Editing a minibinder against a Zixibacteria aspartyl protease family protein

Target sequence: MGQVKVKIDVVNWADMQLSAKGYIPSDKIRRLELDALVDTGAASLNLPVSVIEKLGLIKADERIIRTANGTVTRKVYAGAWVTILGRSHIFGVVELPDDCPPLIGVVVLEELDLVPNPTKETLEPNPAHGGEWTSYAY

Starting binder sequence: LSERGSLLEERVLTREEKEETEKMKKYAFKLLDEYVETGDDSIIEKLEELIEKAKNLQQYNLAVVVLAIVEAIKRIREAQ

Structure prediction before any mutation:
């Protein structure tokens, strides 16, 4: 079984809101297109620190992560607007070291109703829902 | 092993709890729109209360969404 990789678009959501309301021009919205690895062992969107800094995301909190050998604390950032396969939502971001690839966890998959197919090495709309998905306007 | 702990910290929500979470998100976005229209800084206090409620309910992803709204409001204030 191979890895599931996908292109994602990540936008600073606060920049989007300021631009939509006329406070900044649209070309000041910070955004990146990334190659990400789907990781069903992760809960959240995880991004390398350098990517978080380029996007201008702000530290929002720290998350206690329970592992088999104890707990660790990871910085959490707010306000990533993520688009995968034409489906978008706002997510928090857990930091990663810069030698790790971006990771797409189960919270992202569930919110966007996407299902990994390890045999084809693809990420797909949930076939149990006939490919239907409705975004909320935020 | 270090990257997986977030899943263990997330509480599994019932259907009813997921519906309440969505109502709280919509309320938070409505408060953002009210701030844009009124400039009423008391809205920031309401959002901060919602963040604490979300943390107490262990709805961490909701808390982060509301924090993003607060950050947007603070930037609007700085731009004025």
């Amino acid at each position: 079984m191979g890895q599931v990789k996908v292109k994602i678009d990540v936008v600073n959501w606060a920049d989007m809101q300021l631009s939509a309301k006329g406070y900044i021009p649209s070309d000041k919205i910070r955004r990146l297109e990334l190659d990400a690895l789907v990781d069903t062992g992760a809960a959240s969107l995880n991004l390398p620190v350098s990517v978080i800094e380029k996007l201008g995301l702000i530290k929002a909190d720290e998350r206690i992560i329970r592992t088999a050998n104890g707990t660790v604390t990871r910085k959490v950032y707010a306000g990533a607007w993520v688009t995968i396969l034409g489906r978008s939502h706002i997510f928090g971001v857990v930091e990663l070291p810069d030698d790790c690839p971006p990771l797409i966890g189960v919270v992202v998959l569930e919110e966007l109703d996407l299902v990994p197919n390890p045999t084809k090495e693809t990420l797909e709309p949930n076939p149990a829902h006939g490919g239907e998905w409705t975004s909320y306007a935020y | 092993l270090s990257e997986r702990g977030s899943l263990l910290e997330e509480r599994v929500l019932t259907r009813e709890e997921k519906e309440e979470t969505e109502k709280m998100k919509k309320y938070a976005f409505k408060l953002l729109d009210e701030y844009v229209e009124t400039g009423d800084d008391s809205i920031i206090e309401k959002l901060e209360e919602l963040i604490e409620k979300a943390k107490n309910l262990q709805q961490y992803n909701l808390a982060v969404v509301v924090l993003a709204i607060v950050e947007a409001i603070k930037r609007i204030r700085e731009a004025q």

The target was an aspartyl protease family protein, possibly a single domain of it, from a candidate division Zixibacteria bacterium. The 80-residue binder lay across two surfaces. Its first and third helices met a helical patch bearing the target's Trp13, Ala14, Lys21 and Tyr23, while its third helix and N-terminal loop reached strands bearing the target's Ala60, Arg63, Ala78 and Ile90.

All structures and binding changes described here were computed, and none was confirmed by measurement. Each trial was compared with the parent sequence, meaning the best design up to that point.

1. F29M and A72K were made together. The binder's Phe29, in the first helix, rested against the target's Trp13 and Tyr138, and its Ala72, in the third, against the target's Ala14. The predicted effect on binding was a large reduction. No reliable placement of the variant emerged. Losing an aromatic ring or crowding a long, charged side chain into an alanine's space could each have been responsible.

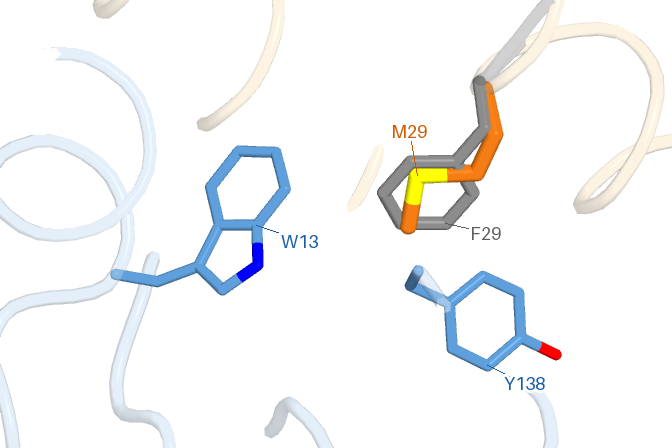
F29M near the target's Trp13 and Tyr138, with the variant overlaid on the earlier pose; in close-ups, the old side chain is gray, the new one orange and target residues blue. In every panel, a dashed line is a polar contact in that particular model; the text follows the consensus of the predictions, so the two can differ.

2. L67I changed a third-helix leucine that touched the target's Ala60. The binder bearing L67I outperformed the parent sequence in the prediction, and the edit was kept. Isoleucine touched the same alanine. It is equally large and hydrophobic but branches closer to the backbone, a shape that may have fitted the strand surface more snugly.

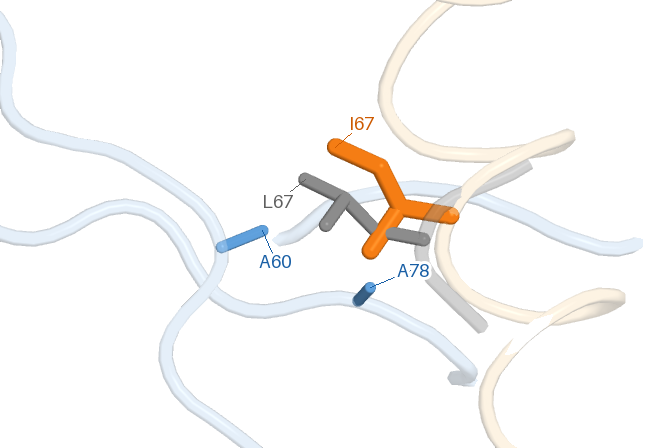
L67I beside the target's Ala60 and Ala78.

3. F29Y added a hydroxyl to the binder's Phe29, which in this parent lay against the target's Trp13 and Tyr136. Binding-wise, the variant was predicted to be severely impaired. Tyrosine retained only the Trp13 contact, and the binder's distant Gln80 let go of the target's Tyr23. The hydroxyl may have lacked room or a hydrogen-bonding partner in this hydrophobic spot.

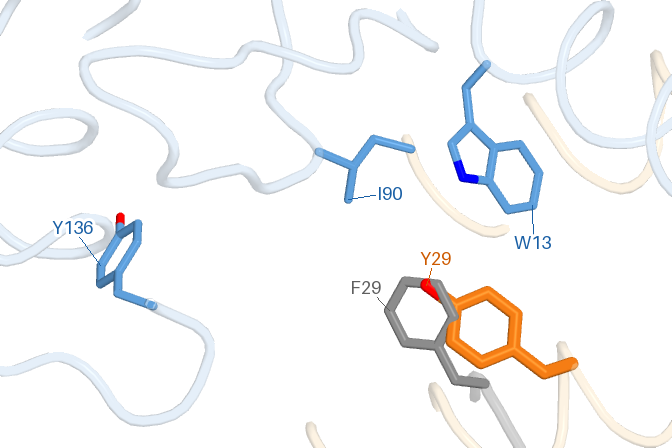
F29Y with the target's Trp13, Ile90 and Tyr136.

4. V64S put a small polar residue in place of a third-helix valine lying over the target's Gly92. Next to the parent sequence, the variant was expected to bind about equally well, and it was not adopted. Serine touched the target's Ala78 instead, and the binder's Asn61 gained a hydrogen bond to the Gly92 backbone, perhaps offsetting the lost hydrophobic surface.

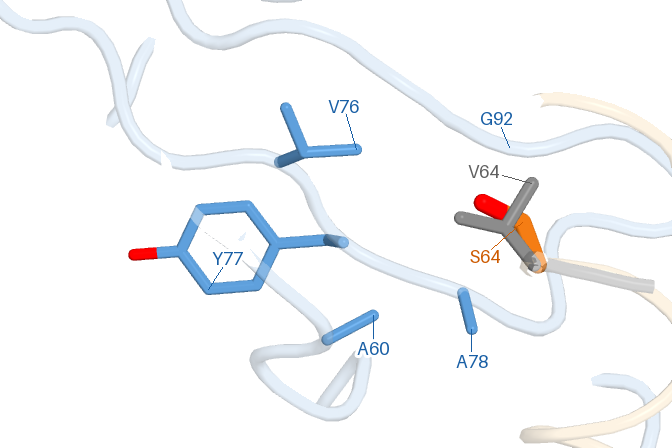
V64S among the target's Ala60, Val76, Tyr77, Ala78 and Gly92.

5. I69V trimmed one carbon from a third-helix residue that leaned on the target's Trp13. The computed verdict was that this variant bound better, so it became the parent sequence. Valine still reached Trp13, and the binder's Leu32 gained contact with the target's Gln17 and Lys21. A smaller side chain may have let the helices settle more closely around the tryptophan.

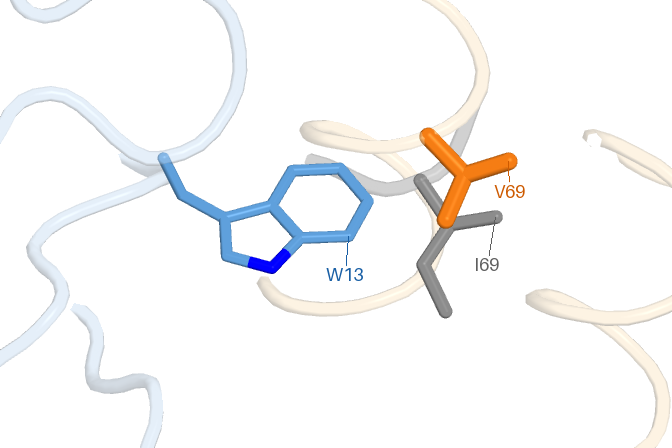
I69V beside the target's Trp13.

6. E19Q removed a negative charge from a first-helix position with no lasting target contact. Its predicted effect on binding was neutral, and the parent sequence stayed. Glutamine found no partner either, which suggested that this charge mattered little.

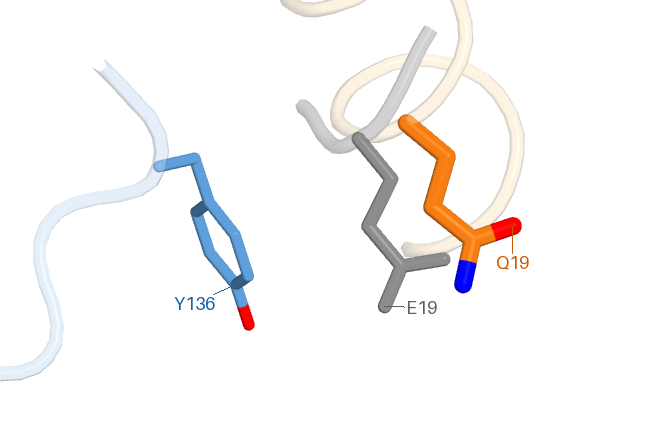
E19Q with the target's Tyr136.

7. N61A shortened a third-helix asparagine that touched the target's Val107. The binder bearing N61A performed like the parent sequence in the model and was set aside. Alanine made no persistent contact, but the pose shifted and the binder's Glu9 formed a salt bridge with the target's Arg63. Such rearrangements of the loop may have compensated.

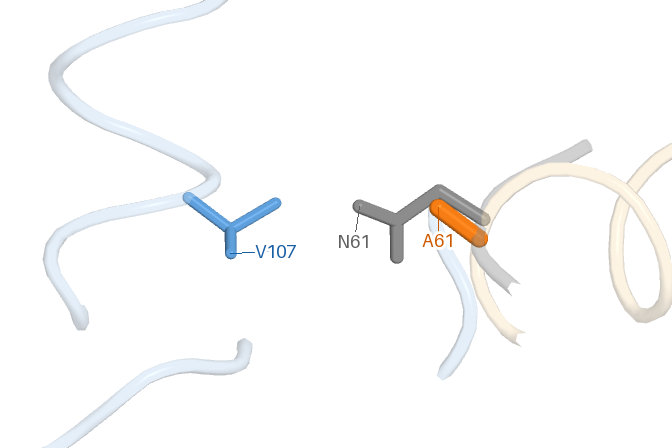
N61A near the target's Val107.

8. V69Y placed a large aromatic residue where the binder's Val69 met the target's Trp13. Predicted binding was greatly impaired. Tyrosine still touched Trp13, so simply making contact was not enough. Since valine had also beaten isoleucine here, the likeliest explanation was limited space beside the tryptophan.

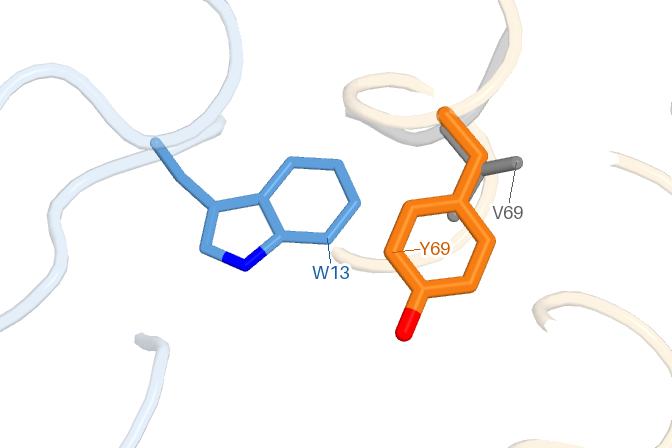
V69Y beside the target's Trp13.

9. E22D and K26Q changed the first helix together. The binder's Glu22 touched the target's Tyr136 and sat near the like-charged Glu111, while its Lys26 only grazed Tyr136. Next to the parent sequence, the variant was predicted to bind better, and both edits were carried forward. Asp22 remained near Glu111 but added a hydrogen bond to Tyr136, which Gln26 still only brushed. The binder's Leu8 also engaged the target's Ala60 and Asp61. The shorter acid may have been better placed for hydrogen bonding, although neither edit was tested alone.

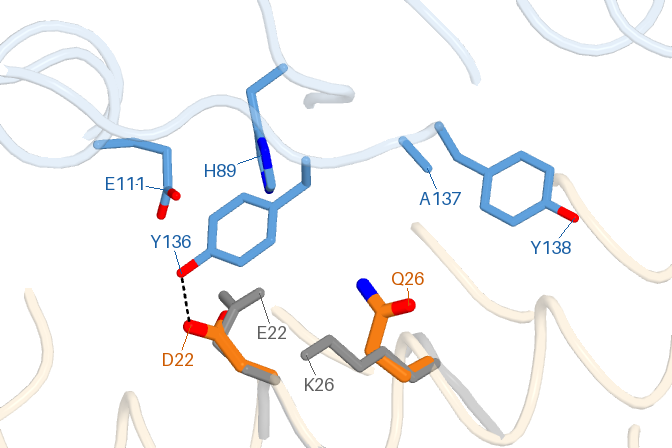
E22D and K26Q with the target's His89, Glu111, Tyr136, Ala137 and Tyr138.

10. E3K reversed a charge in the binder's N-terminal loop, where Glu3 made only glancing contact with the target's Arg66. The upshot was about the same predicted binding, so the edit was not kept. Lysine had no stable partner, suggesting that this position lay too far out for its charge to count.

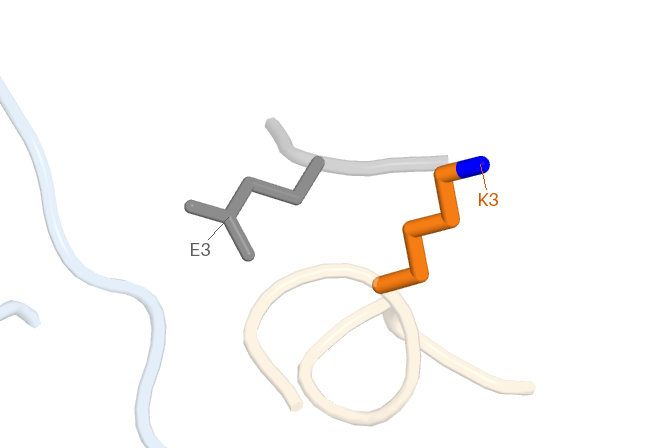
E3K, with the old binder overlaid on the new pose and no target residue near enough to draw.

11. E71L replaced a third-helix glutamate that rested on the target's Ala14 and Ile58. The predicted effect on binding was a reduction. Leucine held on to Ile58 but lost Ala14. Although it is more hydrophobic, its forked end may have spanned the two residues less well than glutamate's longer, flexible chain.

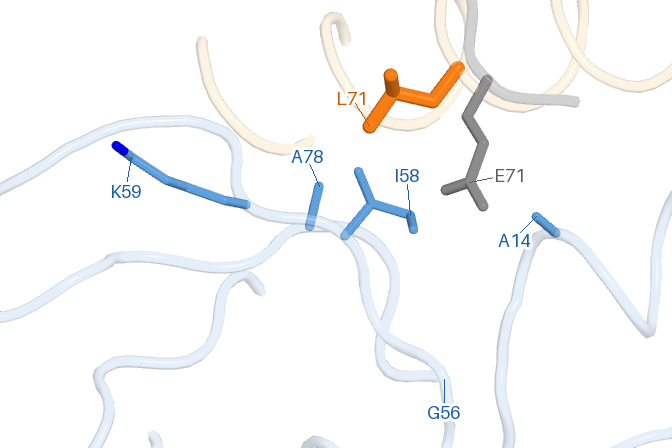
E71L with the target's Ala14, Gly56, Ile58, Lys59 and Ala78.

12. L8I and E10D both altered the binder's loop. Leu8 lay on the target's Ala60 and Asp61, with a backbone hydrogen bond to the latter. Glu10 lay on the target's Phe91 and Val107 and hydrogen-bonded to the Gly92 backbone. The binder bearing both edits was predicted to underperform the parent sequence. Ile8 only skimmed the target's Arg63 and Ile64, Asp10 had no lasting contact, and the binder's Lys18 lost its salt bridge to the target's Glu111. Aspartate may have been too short, but the edits' effects could not be separated.

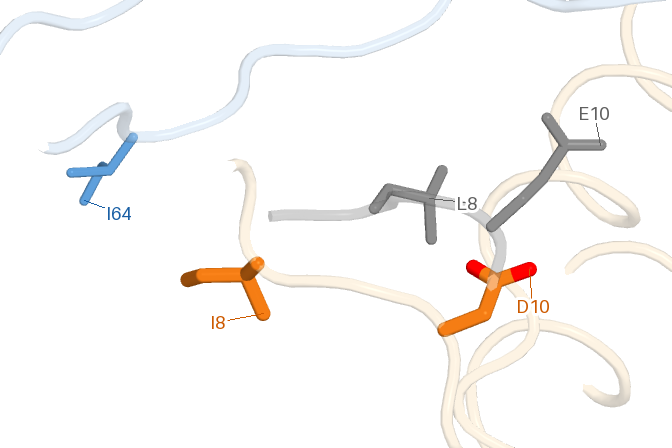
L8I and E10D with the target's Ile64, the old binder overlaid on the new pose.

13. F29A and V65W removed one aromatic ring and introduced another. The binder's Phe29 had touched the target's Trp13 and Tyr138, and its third-helix Val65 the target's Ile90. Binding-wise, the modelled variant was heavily impaired. Ala29 lost contact, Trp65 reached all three target residues, and the pose moved. A ring supplied from another helix apparently could not substitute for Phe29, though tryptophan's bulk may have done harm of its own.

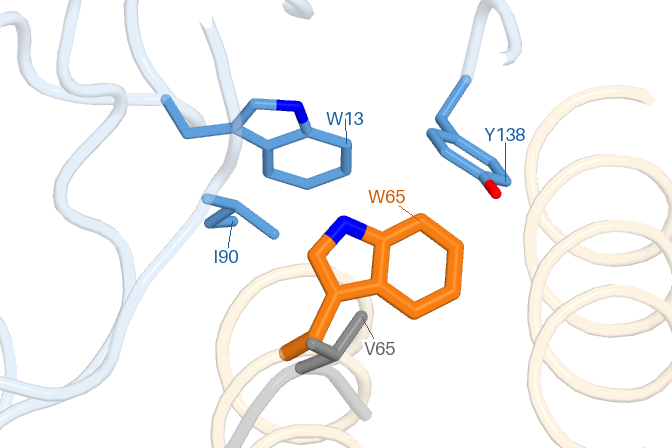
V65W with the target's Trp13, Ile90 and Tyr138.

14. I67L and A68S changed neighbors in the third helix. The binder's Ile67 covered the target's Ala60 and Ala78, and its Ala68 touched the target's Trp13. Next to the parent sequence, the variant was expected to bind worse. Leu67 scarcely reached Ala60, while Ser68 kept Trp13 and hydrogen-bonded to the backbone of the target's Gly79. Undoing trial 2 plausibly contributed, leaving serine's own effect unknown.

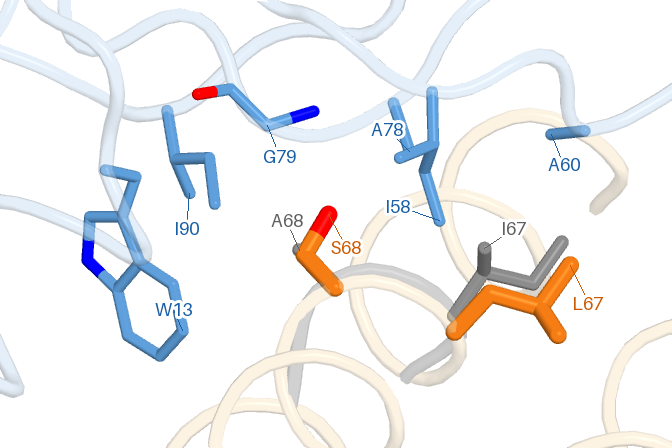
I67L and A68S with the target's Trp13, Ile58, Ala60, Ala78, Gly79 and Ile90.

15. K55Q neutralized a second-helix lysine. It had formed a salt bridge with the target's Asp61 in the starting design but had no regular partner in this parent. Predicted binding came out about the same, and the edit was dropped. Glutamine also stayed clear of the target, so the positive charge seemed dispensable.

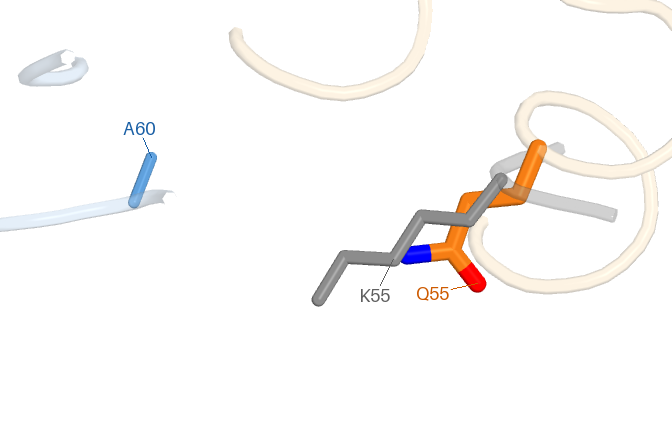
K55Q with the target's Ala60.

16. F29L put an aliphatic side chain in place of the binder's ring against the target's Trp13 and Tyr138. The computed effect on binding was a reduction. Leucine touched both residues, but the pose shifted and the binder's Glu10 lost its hydrogen bond to the target's Gly92. Together with F29Y, this suggested that the spot required a flat ring without a polar tip.

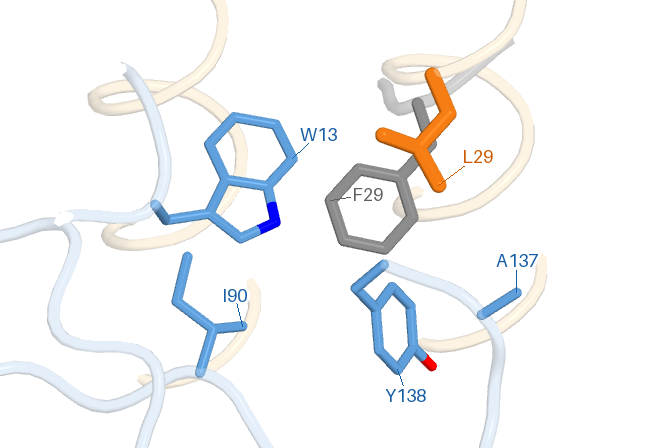
F29L with the target's Trp13, Ile90, Ala137 and Tyr138.

17. L8R introduced a positive charge where the binder's Leu8 met the target's Ala60 and Asp61. The binder bearing L8R was predicted to perform like the parent sequence, which was retained. Arginine lay along the target's Asp61, Glu62 and Arg63 and formed a salt bridge with Asp61. That gain may only have balanced the loss of the Ala60 contact and the backbone hydrogen bond.

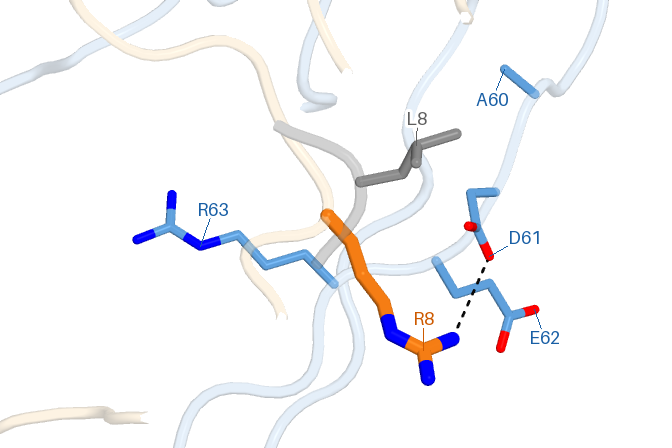
L8R with the target's Ala60, Asp61, Glu62 and Arg63.

18. K55E reversed the charge of the binder's Lys55, which had no sustained target contact. Binding-wise, the variant was predicted to be impaired. Glutamate made no contact either, so direct interactions did not explain the result. Because neutral glutamine was tolerated, longer-range repulsion from the target's Asp61 was one possibility.

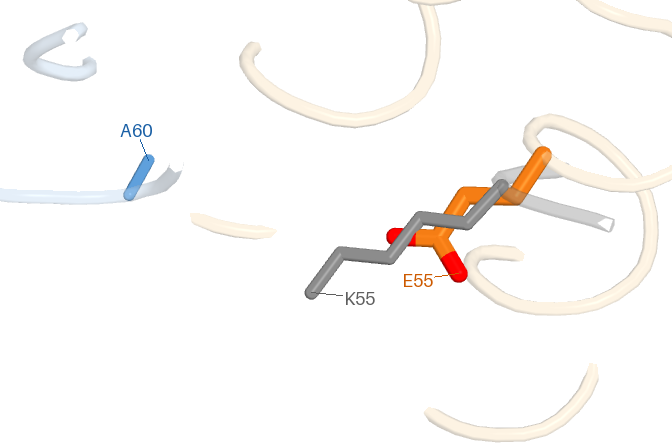
K55E with the target's Ala60.

19. K25L replaced a first-helix lysine that hydrogen-bonded to the target's His89. Next to the parent sequence, the variant was predicted to bind worse. Leucine hardly reached His89 and has no side-chain donor, so the missing hydrogen bond was a likely cause.

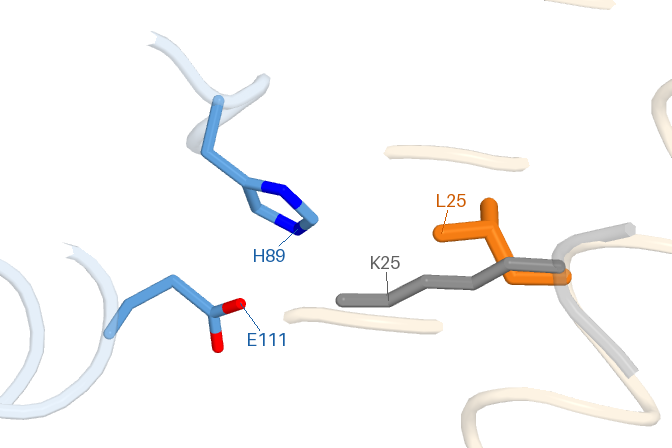
K25L with the target's His89 and Glu111.

The best design overall came from trial 9 and carried L67I, I69V, E22D and K26Q. It was predicted to bind far better than the starting design, with a confidently modelled interface.

Final binder sequence: LSERGSLLEERVLTREEKEETDKMKQYAFKLLDEYVETGDDSIIEKLEELIEKAKNLQQYNLAVVVIAVVEAIKRIREAQ

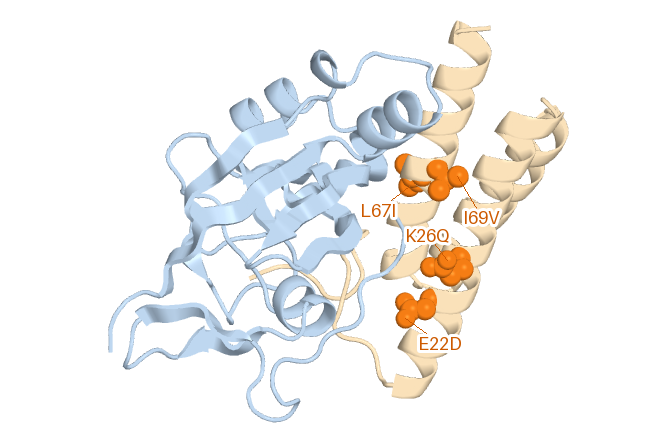
The whole final complex, with the target in pale blue, the binder in pale orange and the side chains that differ from the start as orange spheres.

For this target, the predictions favored closely fitted hydrophobic residues around its Trp13: phenylalanine at binder position 29 and a compact valine at 69. They also favored isoleucine at 67, over the target's Ala60 and Ala78. Among the polar positions, they supported lysine at 25 for the target's His89, glutamate at 71 across its Ala14 and Ile58, and aspartate at 22 for its Tyr136, the last tested only alongside glutamine at 26. Glutamate at 10 appeared to help anchor the binder's loop, though it was never changed alone.

Binder positions 3, 19, 61 and 64 tolerated the replacements tried, and position 8 accepted arginine. The predictions argued against tyrosine or leucine at 29, a bulky ring at 69, leucine at 25 or 71, and a negative charge at 55. Overall, they favored small refinements of shape over added bulk or hydrophobicity.